Recognition of a DUF4926 domain-containing protein by a minibinder

A protein surface that combines carboxylates, nonpolar side chains and an open strand edge poses a mixed chemical problem: a partner must fit its shape while compensating the polar groups it strips of water. Here that surface belonged to a DUF4926 domain-containing protein from Pseudomonadota, and the partner was a 90-residue minibinder.

Target sequence: MNAHPATVDRHGNAVQLGDRVRILAVSPDPDMDEDDLDMFNDMIGSTCEVERIDDEGAAWVAIWWNGFDGPLLTTVGLAPGQMEKAAA

Starting binder sequence: NRASRVVLIFHYRAPDGSKRKAVGEASLSEKSVRRALERIFRELGVEDEELKREVIEETLKIVKRYLESPRPPALALADVGGVTYLLRFE

This is the structural model for those sequences.
Amino acid sequence: MNAHPATVDRHGNAVQLGDRVRILAVSPDPDMDEDDLDMFNDMIGSTCEVERIDDEGAAWVAIWWNGFDGPLLTTVGLAPGQMEKAAA
Amino acid sequence: NRASRVVLIFHYRAPDGSKRKAVGEASLSEKSVRRALERIFRELGVEDEELKREVIEETLKIVKRYLESPRPPALALADVGGVTYLLRFE
Repeated sequence: MNAHPATVDRHGNAVQLGDRVRILAVSPDPDMDEDDLDMFNDMIGSTCEVERIDDEGAAWVAIWWNGFDGPLLTTVGLAPGQMEKAAA
Repeated sequence: NRASRVVLIFHYRAPDGSKRKAVGEASLSEKSVRRALERIFRELGVEDEELKREVIEETLKIVKRYLESPRPPALALADVGGVTYLLRFE
């Protein structure tokens, strides 16, 4: 709990919880099928708010999944090289 | 700042097995969203009237939820009748 988690974007700018970041790339998963990859690639260019930063320095942004059972909140992880901090 | 528009991105597998993609843009009004979806359906060749109604209804619910939420995410995935599409709020 003890420290405010932080990471950096591709330019070395500090990224903290609540900052906005632009998605520049998504992480390839060798098991990801073509349809899932297409949807992940469509996210590139979106500006999102950082919900969580993990111990490995990934920033996680929220996505609504709107399926059969109604809306669910999930997250996508961005490494430092995959994001660019948006102007405050 | 809250988004002023939504980009709708569809990847559709037609009955012949081919994959098709269509992108539409709308302001966050019901009229604009309906118009964008009708254009997308024409481009993709979607003919199932029940599916079209379900997609329109779900999309409008997501846009309404976005407008009503204090801190909505910029990205939403929707899965309606086996059709999955992305909404990007910009």

Every structure and outcome below reflects a computed view of the interface, not a laboratory measurement.

1. L75Y replaced a leucine in the binder's third strand that lay against target Met43, Ser46, Cys48 and Ile63 and paired its backbone with target Trp64. The candidate was predicted to bind far more loosely than the starting design. No reliable bound arrangement emerged, perhaps because the phenol ring was too bulky, and the edit was dropped.

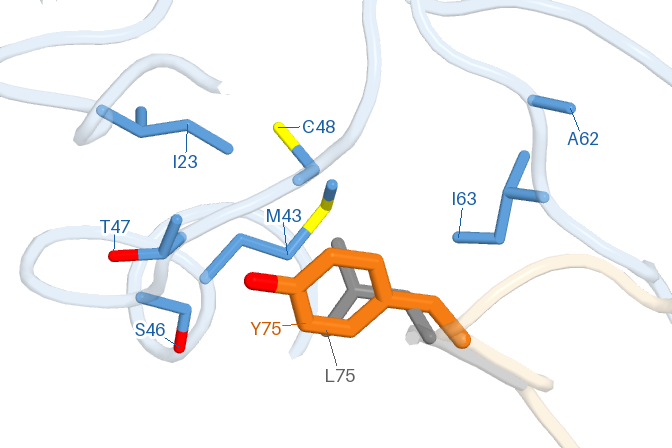
L75Y, with the old side chain in gray, the new in orange, and target residues including Met43, Cys48 and Ile63 in blue. Each close-up shows one of several predicted models, with close polar atoms joined by dashes; the description keeps to bonds found in a majority of the models.

2. L75I exchanged the same leucine, in its pocket around target Met43 and Ile63, for its isomer. The prediction was a better binder, and this became the best design so far. Ile75 kept the same partners, while binder Arg13, Arg71 and Pro73 gained contacts with target Glu34, Glu51 and Leu73, respectively. Branching at the beta carbon probably steadied the strand without adding volume.

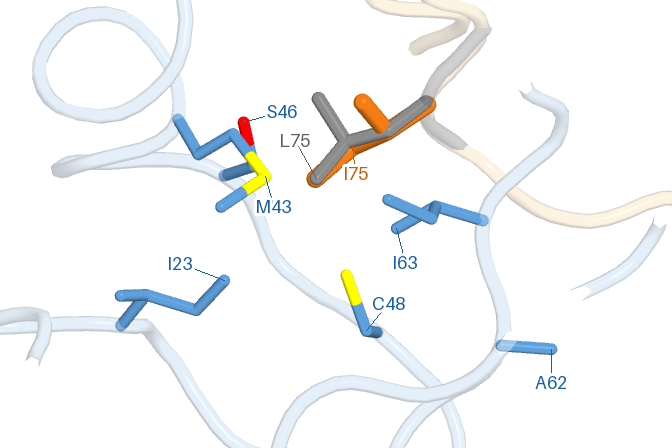
L75I among target Met43, Ser46, Cys48 and Ile63.

3. Y85I altered a fourth-strand tyrosine that only grazed target Met39. Modelled engagement was reduced relative to the best design so far, so tyrosine stayed. Isoleucine made the same marginal contact, leaving the loss unexplained by the interface; the ring may have supported the binder's own fold.

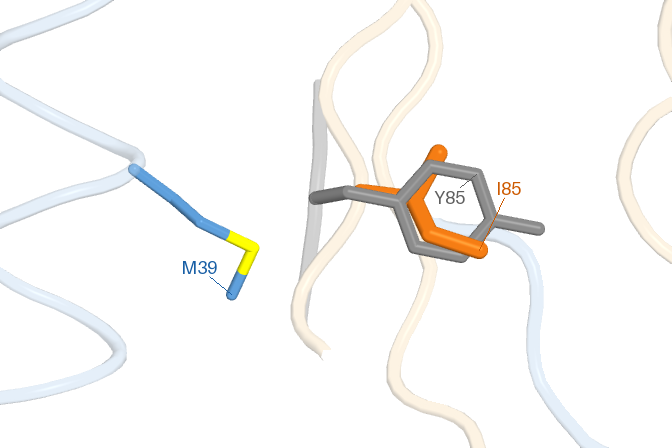
Y85I near target Met39.

4. T84R changed the neighboring threonine, which rested on target Met39. This form was predicted to grip the target more tightly and was carried forward, giving L75I+T84R. Arg84 still touched Met39, lay along target Asp35 and formed salt bridges with target Asp33 and Asp36. Its long, cationic side chain apparently suited this acidic cluster enough to outweigh a lost bridge from binder Arg13 to target Glu34.

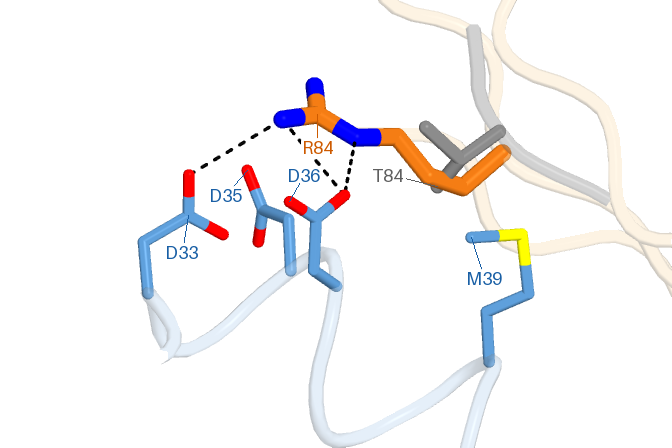
T84R with target Asp33, Asp35, Asp36 and Met39.

5. A76M enlarged a third-strand alanine that touched target Trp64. The edit was computed to be affinity-reducing and was discarded. Methionine found no additional partner, and binder Tyr66 and Pro72 lost contact with Trp64, suggesting that the longer chain disturbed the packing around the indole.

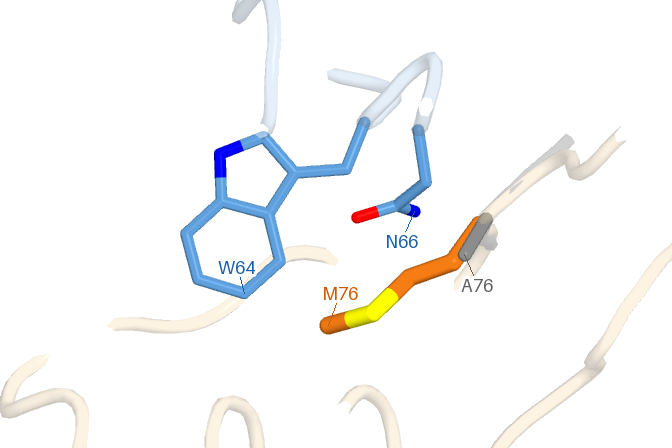
A76M beside target Trp64 and Asn66.

6. R13P removed a first-strand arginine that formed a salt bridge with target Asp35. The candidate was expected to bind more loosely and was not kept. Proline made no lasting target contact. Both the missing charge and proline's poor fit to a strand could have contributed.

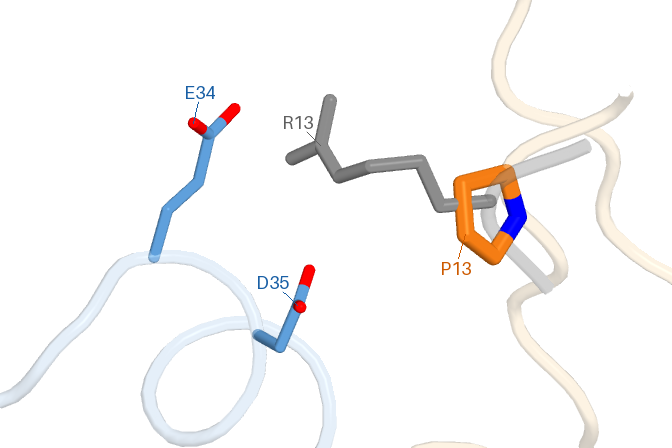
R13P near target Glu34 and Asp35.

7. D16N neutralized a binder loop aspartate with no persistent target contact. The prediction was essentially no change in binding, and aspartate remained. Asparagine also found no partner, so the charge probably lay too far away to matter.

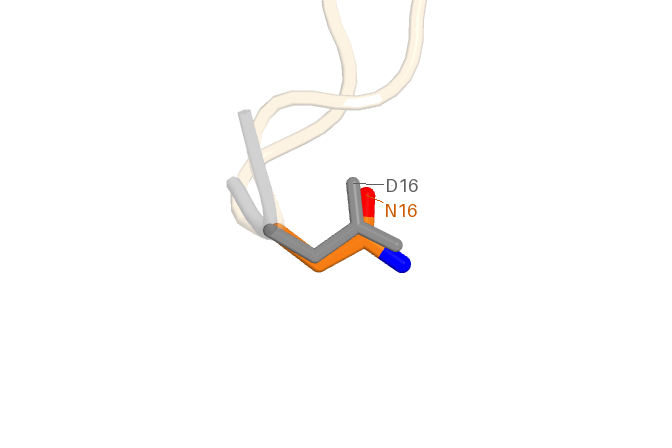
D16N, with no target residue near enough to be drawn.

8. L77A shortened a third-strand leucine that nestled against target Met39, Ile63 and Trp65 and paired its backbone with target Trp64 and Asn66. Predicted engagement fell, and leucine was retained. Alanine preserved the backbone hydrogen bonds and the Trp65 contact but no longer reached Met39 or Ile63. Strand pairing apparently needed the support of buried nonpolar surface.

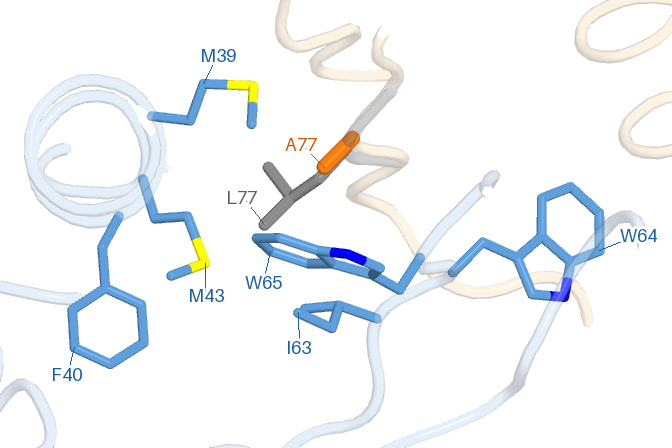
L77A among target Met39, Ile63 and Trp65.

9. L86P replaced a fourth-strand leucine lying on target Asp42 and Met43. This form was modelled as gripping far less tightly and was rejected. Proline touched target Met39 and Asp42 but not Met43, and binder Lys21 lost its salt bridge to Asp42. Lacking an amide hydrogen, proline may also have distorted the sheet.

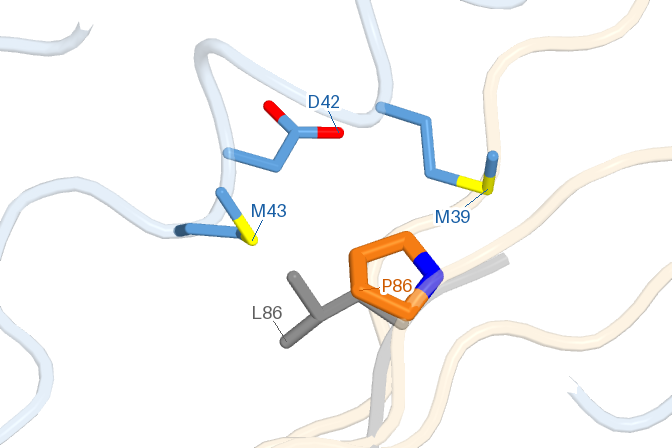
L86P with target Met39, Asp42 and Met43.

10. I75F put an aromatic ring in place of the isoleucine seated among target Met43, Ser46, Cys48 and Ile63. The edit was predicted to be strongly affinity-reducing and was set aside. Phenylalanine kept those partners and even reached target Ile23, but binder Arg88 lost contacts with target Ile44 and Ser46. Accommodating the ring probably strained the surrounding fit.

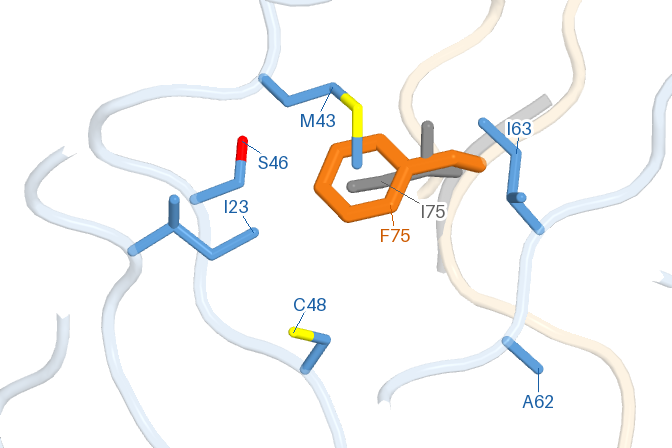
I75F among target Ile23, Met43, Cys48 and Ile63.

11. I75A cut the same pocket-filling isoleucine back to a methyl group. The candidate was computed to bind far more loosely, so isoleucine stayed. At this position only the backbone pairing with target Trp64 survived. Together with the aromatic edits, this suggested a pocket that had to be filled, but within a narrow size range.

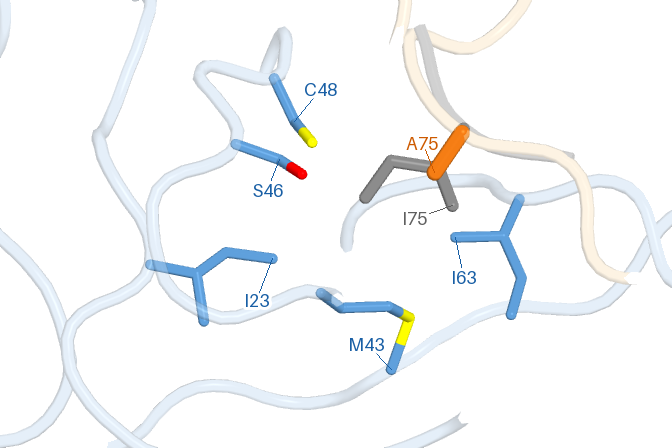
I75A among target Met43, Ser46, Cys48 and Ile63.

12. Y85I was tried again, now beside binder Arg84, replacing the tyrosine that brushed target Met39. The prediction was a worse binder, and the edit was dropped. Isoleucine likewise only brushed Met39, while binder Leu77 lost a hydrogen bond to target Asn66. An indirect effect through the binder's fold remained plausible.

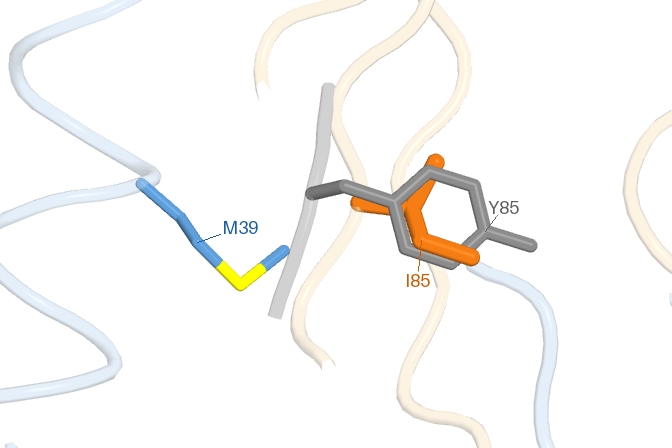
Y85I beside target Met39.

13. I9S placed a hydroxyl where a first-strand isoleucine had leaned on target Asp42. Modelled engagement was comparable to that of the best design so far, which was kept. Serine hydrogen-bonded to Asp42, but binder Arg88 lost its hydrogen bonds to target Asp42, Ile44 and Ser46, so gains and losses may have cancelled.

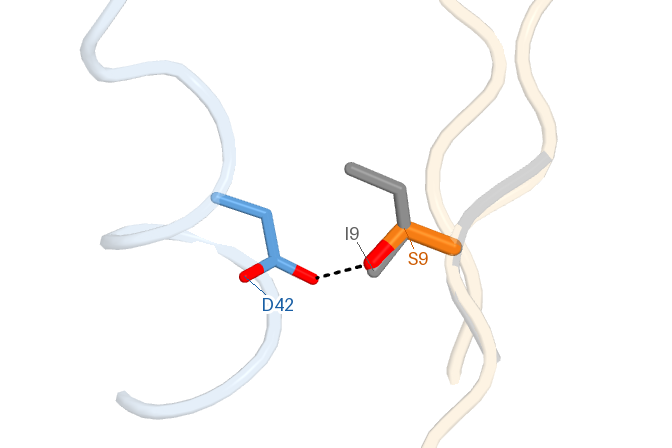
I9S beside target Asp42.

14. A78R extended a third-strand alanine that scarcely reached target Met39 and Asn66. This form was predicted to grip about as tightly and was not adopted. Arginine hydrogen-bonded to Asn66 and touched target Gly70 and Pro71, while binder Ile62 and Leu77 gave up interactions with Asn66, seemingly an even trade.

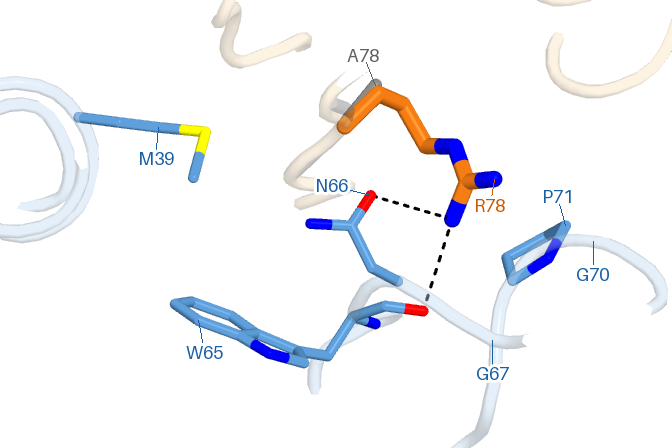
A78R with target Asn66, Gly70 and Pro71.

15. R71V removed a loop arginine that bridged to target Glu49 and Glu51. The edit was computed to be roughly affinity-neutral, and arginine remained. Valine held no regular target contact. The lost salt bridges were perhaps exposed to water, where ion pairs often contribute little.

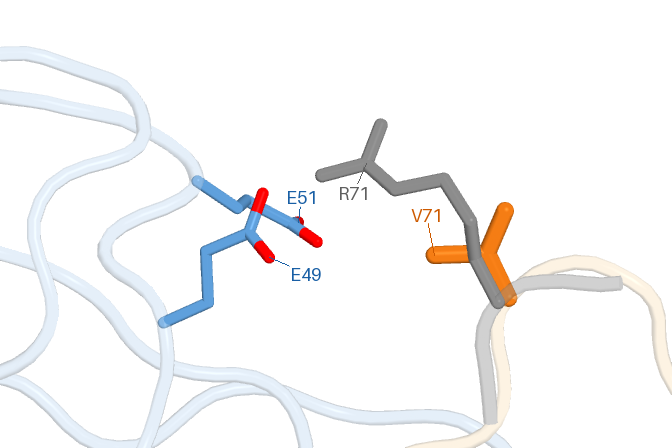
R71V near target Glu49 and Glu51.

16. L77R introduced a charge where leucine had lain against target Met39, Ile63 and Trp65. The candidate was expected to bind far more loosely and was discarded. Arginine formed a salt bridge with target Asp36 but lost contact with Ile63. The ion pair probably could not repay the cost of placing a guanidinium group in largely nonpolar surroundings.

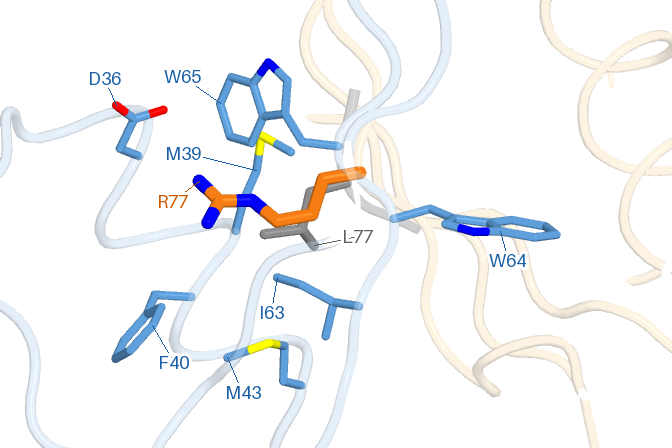
L77R among target Asp36, Met39, Ile63 and Trp65.

17. Y66F removed the hydroxyl from a second-helix tyrosine that touched target Trp64. No appreciable change in binding was predicted, and tyrosine stayed. Phenylalanine kept the contact, implying that the ring was sufficient.

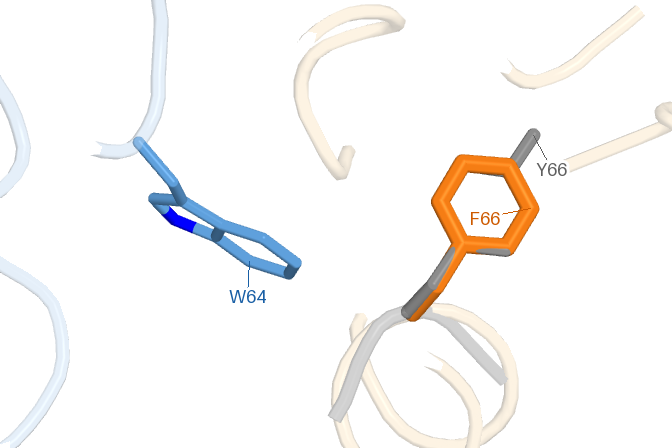
Y66F beside target Trp64.

18. I62V trimmed a second-helix isoleucine that rested against target Asn66. Computed engagement was about the same, so isoleucine was retained. Valine touched target Trp64 instead, and binder Leu77 lost a hydrogen bond to Asn66. This region seemed to tolerate small rearrangements.

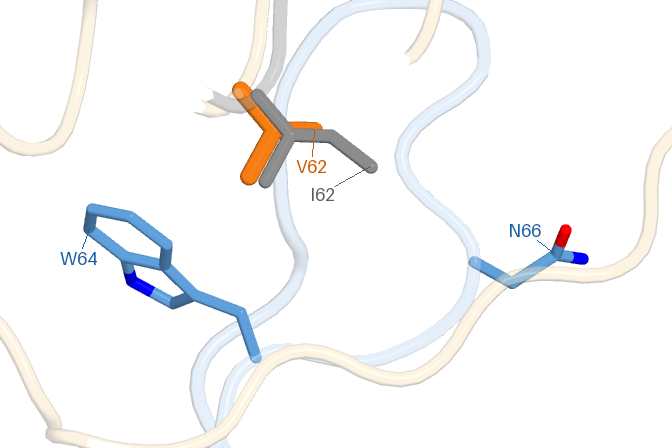
I62V with target Trp64 and Asn66.

19. S69V replaced a loop serine that lay against target Trp64. This form was predicted to grip about as tightly and was not carried forward. Valine met the same tryptophan, and its added nonpolar surface apparently bought little.

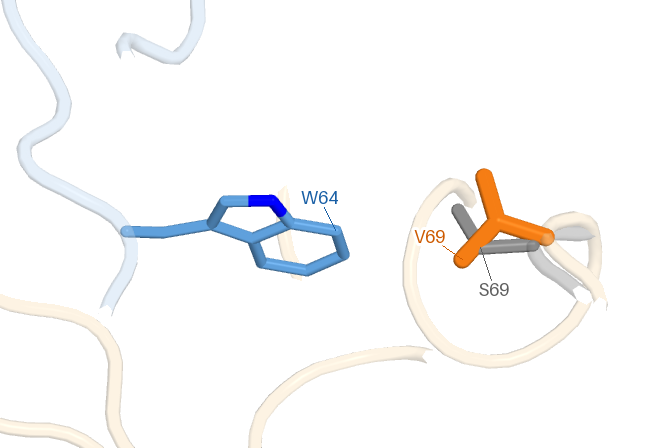
S69V beside target Trp64.

The best design overall was L75I+T84R, which had a confidently modelled interface and was predicted to bind far better than the starting design.

Final binder sequence: NRASRVVLIFHYRAPDGSKRKAVGEASLSEKSVRRALERIFRELGVEDEELKREVIEETLKIVKRYLESPRPPAIALADVGGVRYLLRFE

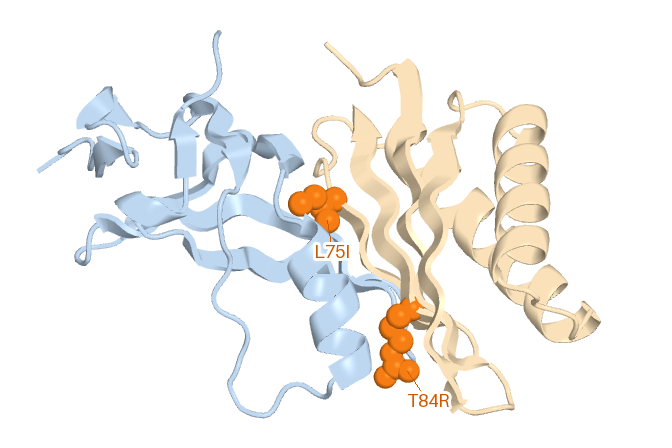
The final complex, with the target in pale blue, the binder in pale orange and the side chains changed by L75I+T84R as orange spheres.

The predictions favored a binder whose third strand paired with target Trp64 and Asn66 and carried closely fitting aliphatic side chains: isoleucine at 75 for the pocket formed by target Met43, Ser46, Cys48 and Ile63, and leucine at 77 against target Met39, Ile63 and Trp65. Around this core they favored arginine at binder positions 84 and 13, facing the target's cluster of Asp33, Asp35 and Asp36, along with retention of binder Ala76, Tyr85 and Leu86. Binder positions 9, 16, 62, 66, 69, 71 and 78 tolerated the edits tried. The changes to avoid, on these predictions, were an aromatic or very small residue at 75, truncation or positive charge at 77, added bulk at 76, isoleucine at 85, and proline at strand positions 13 and 86.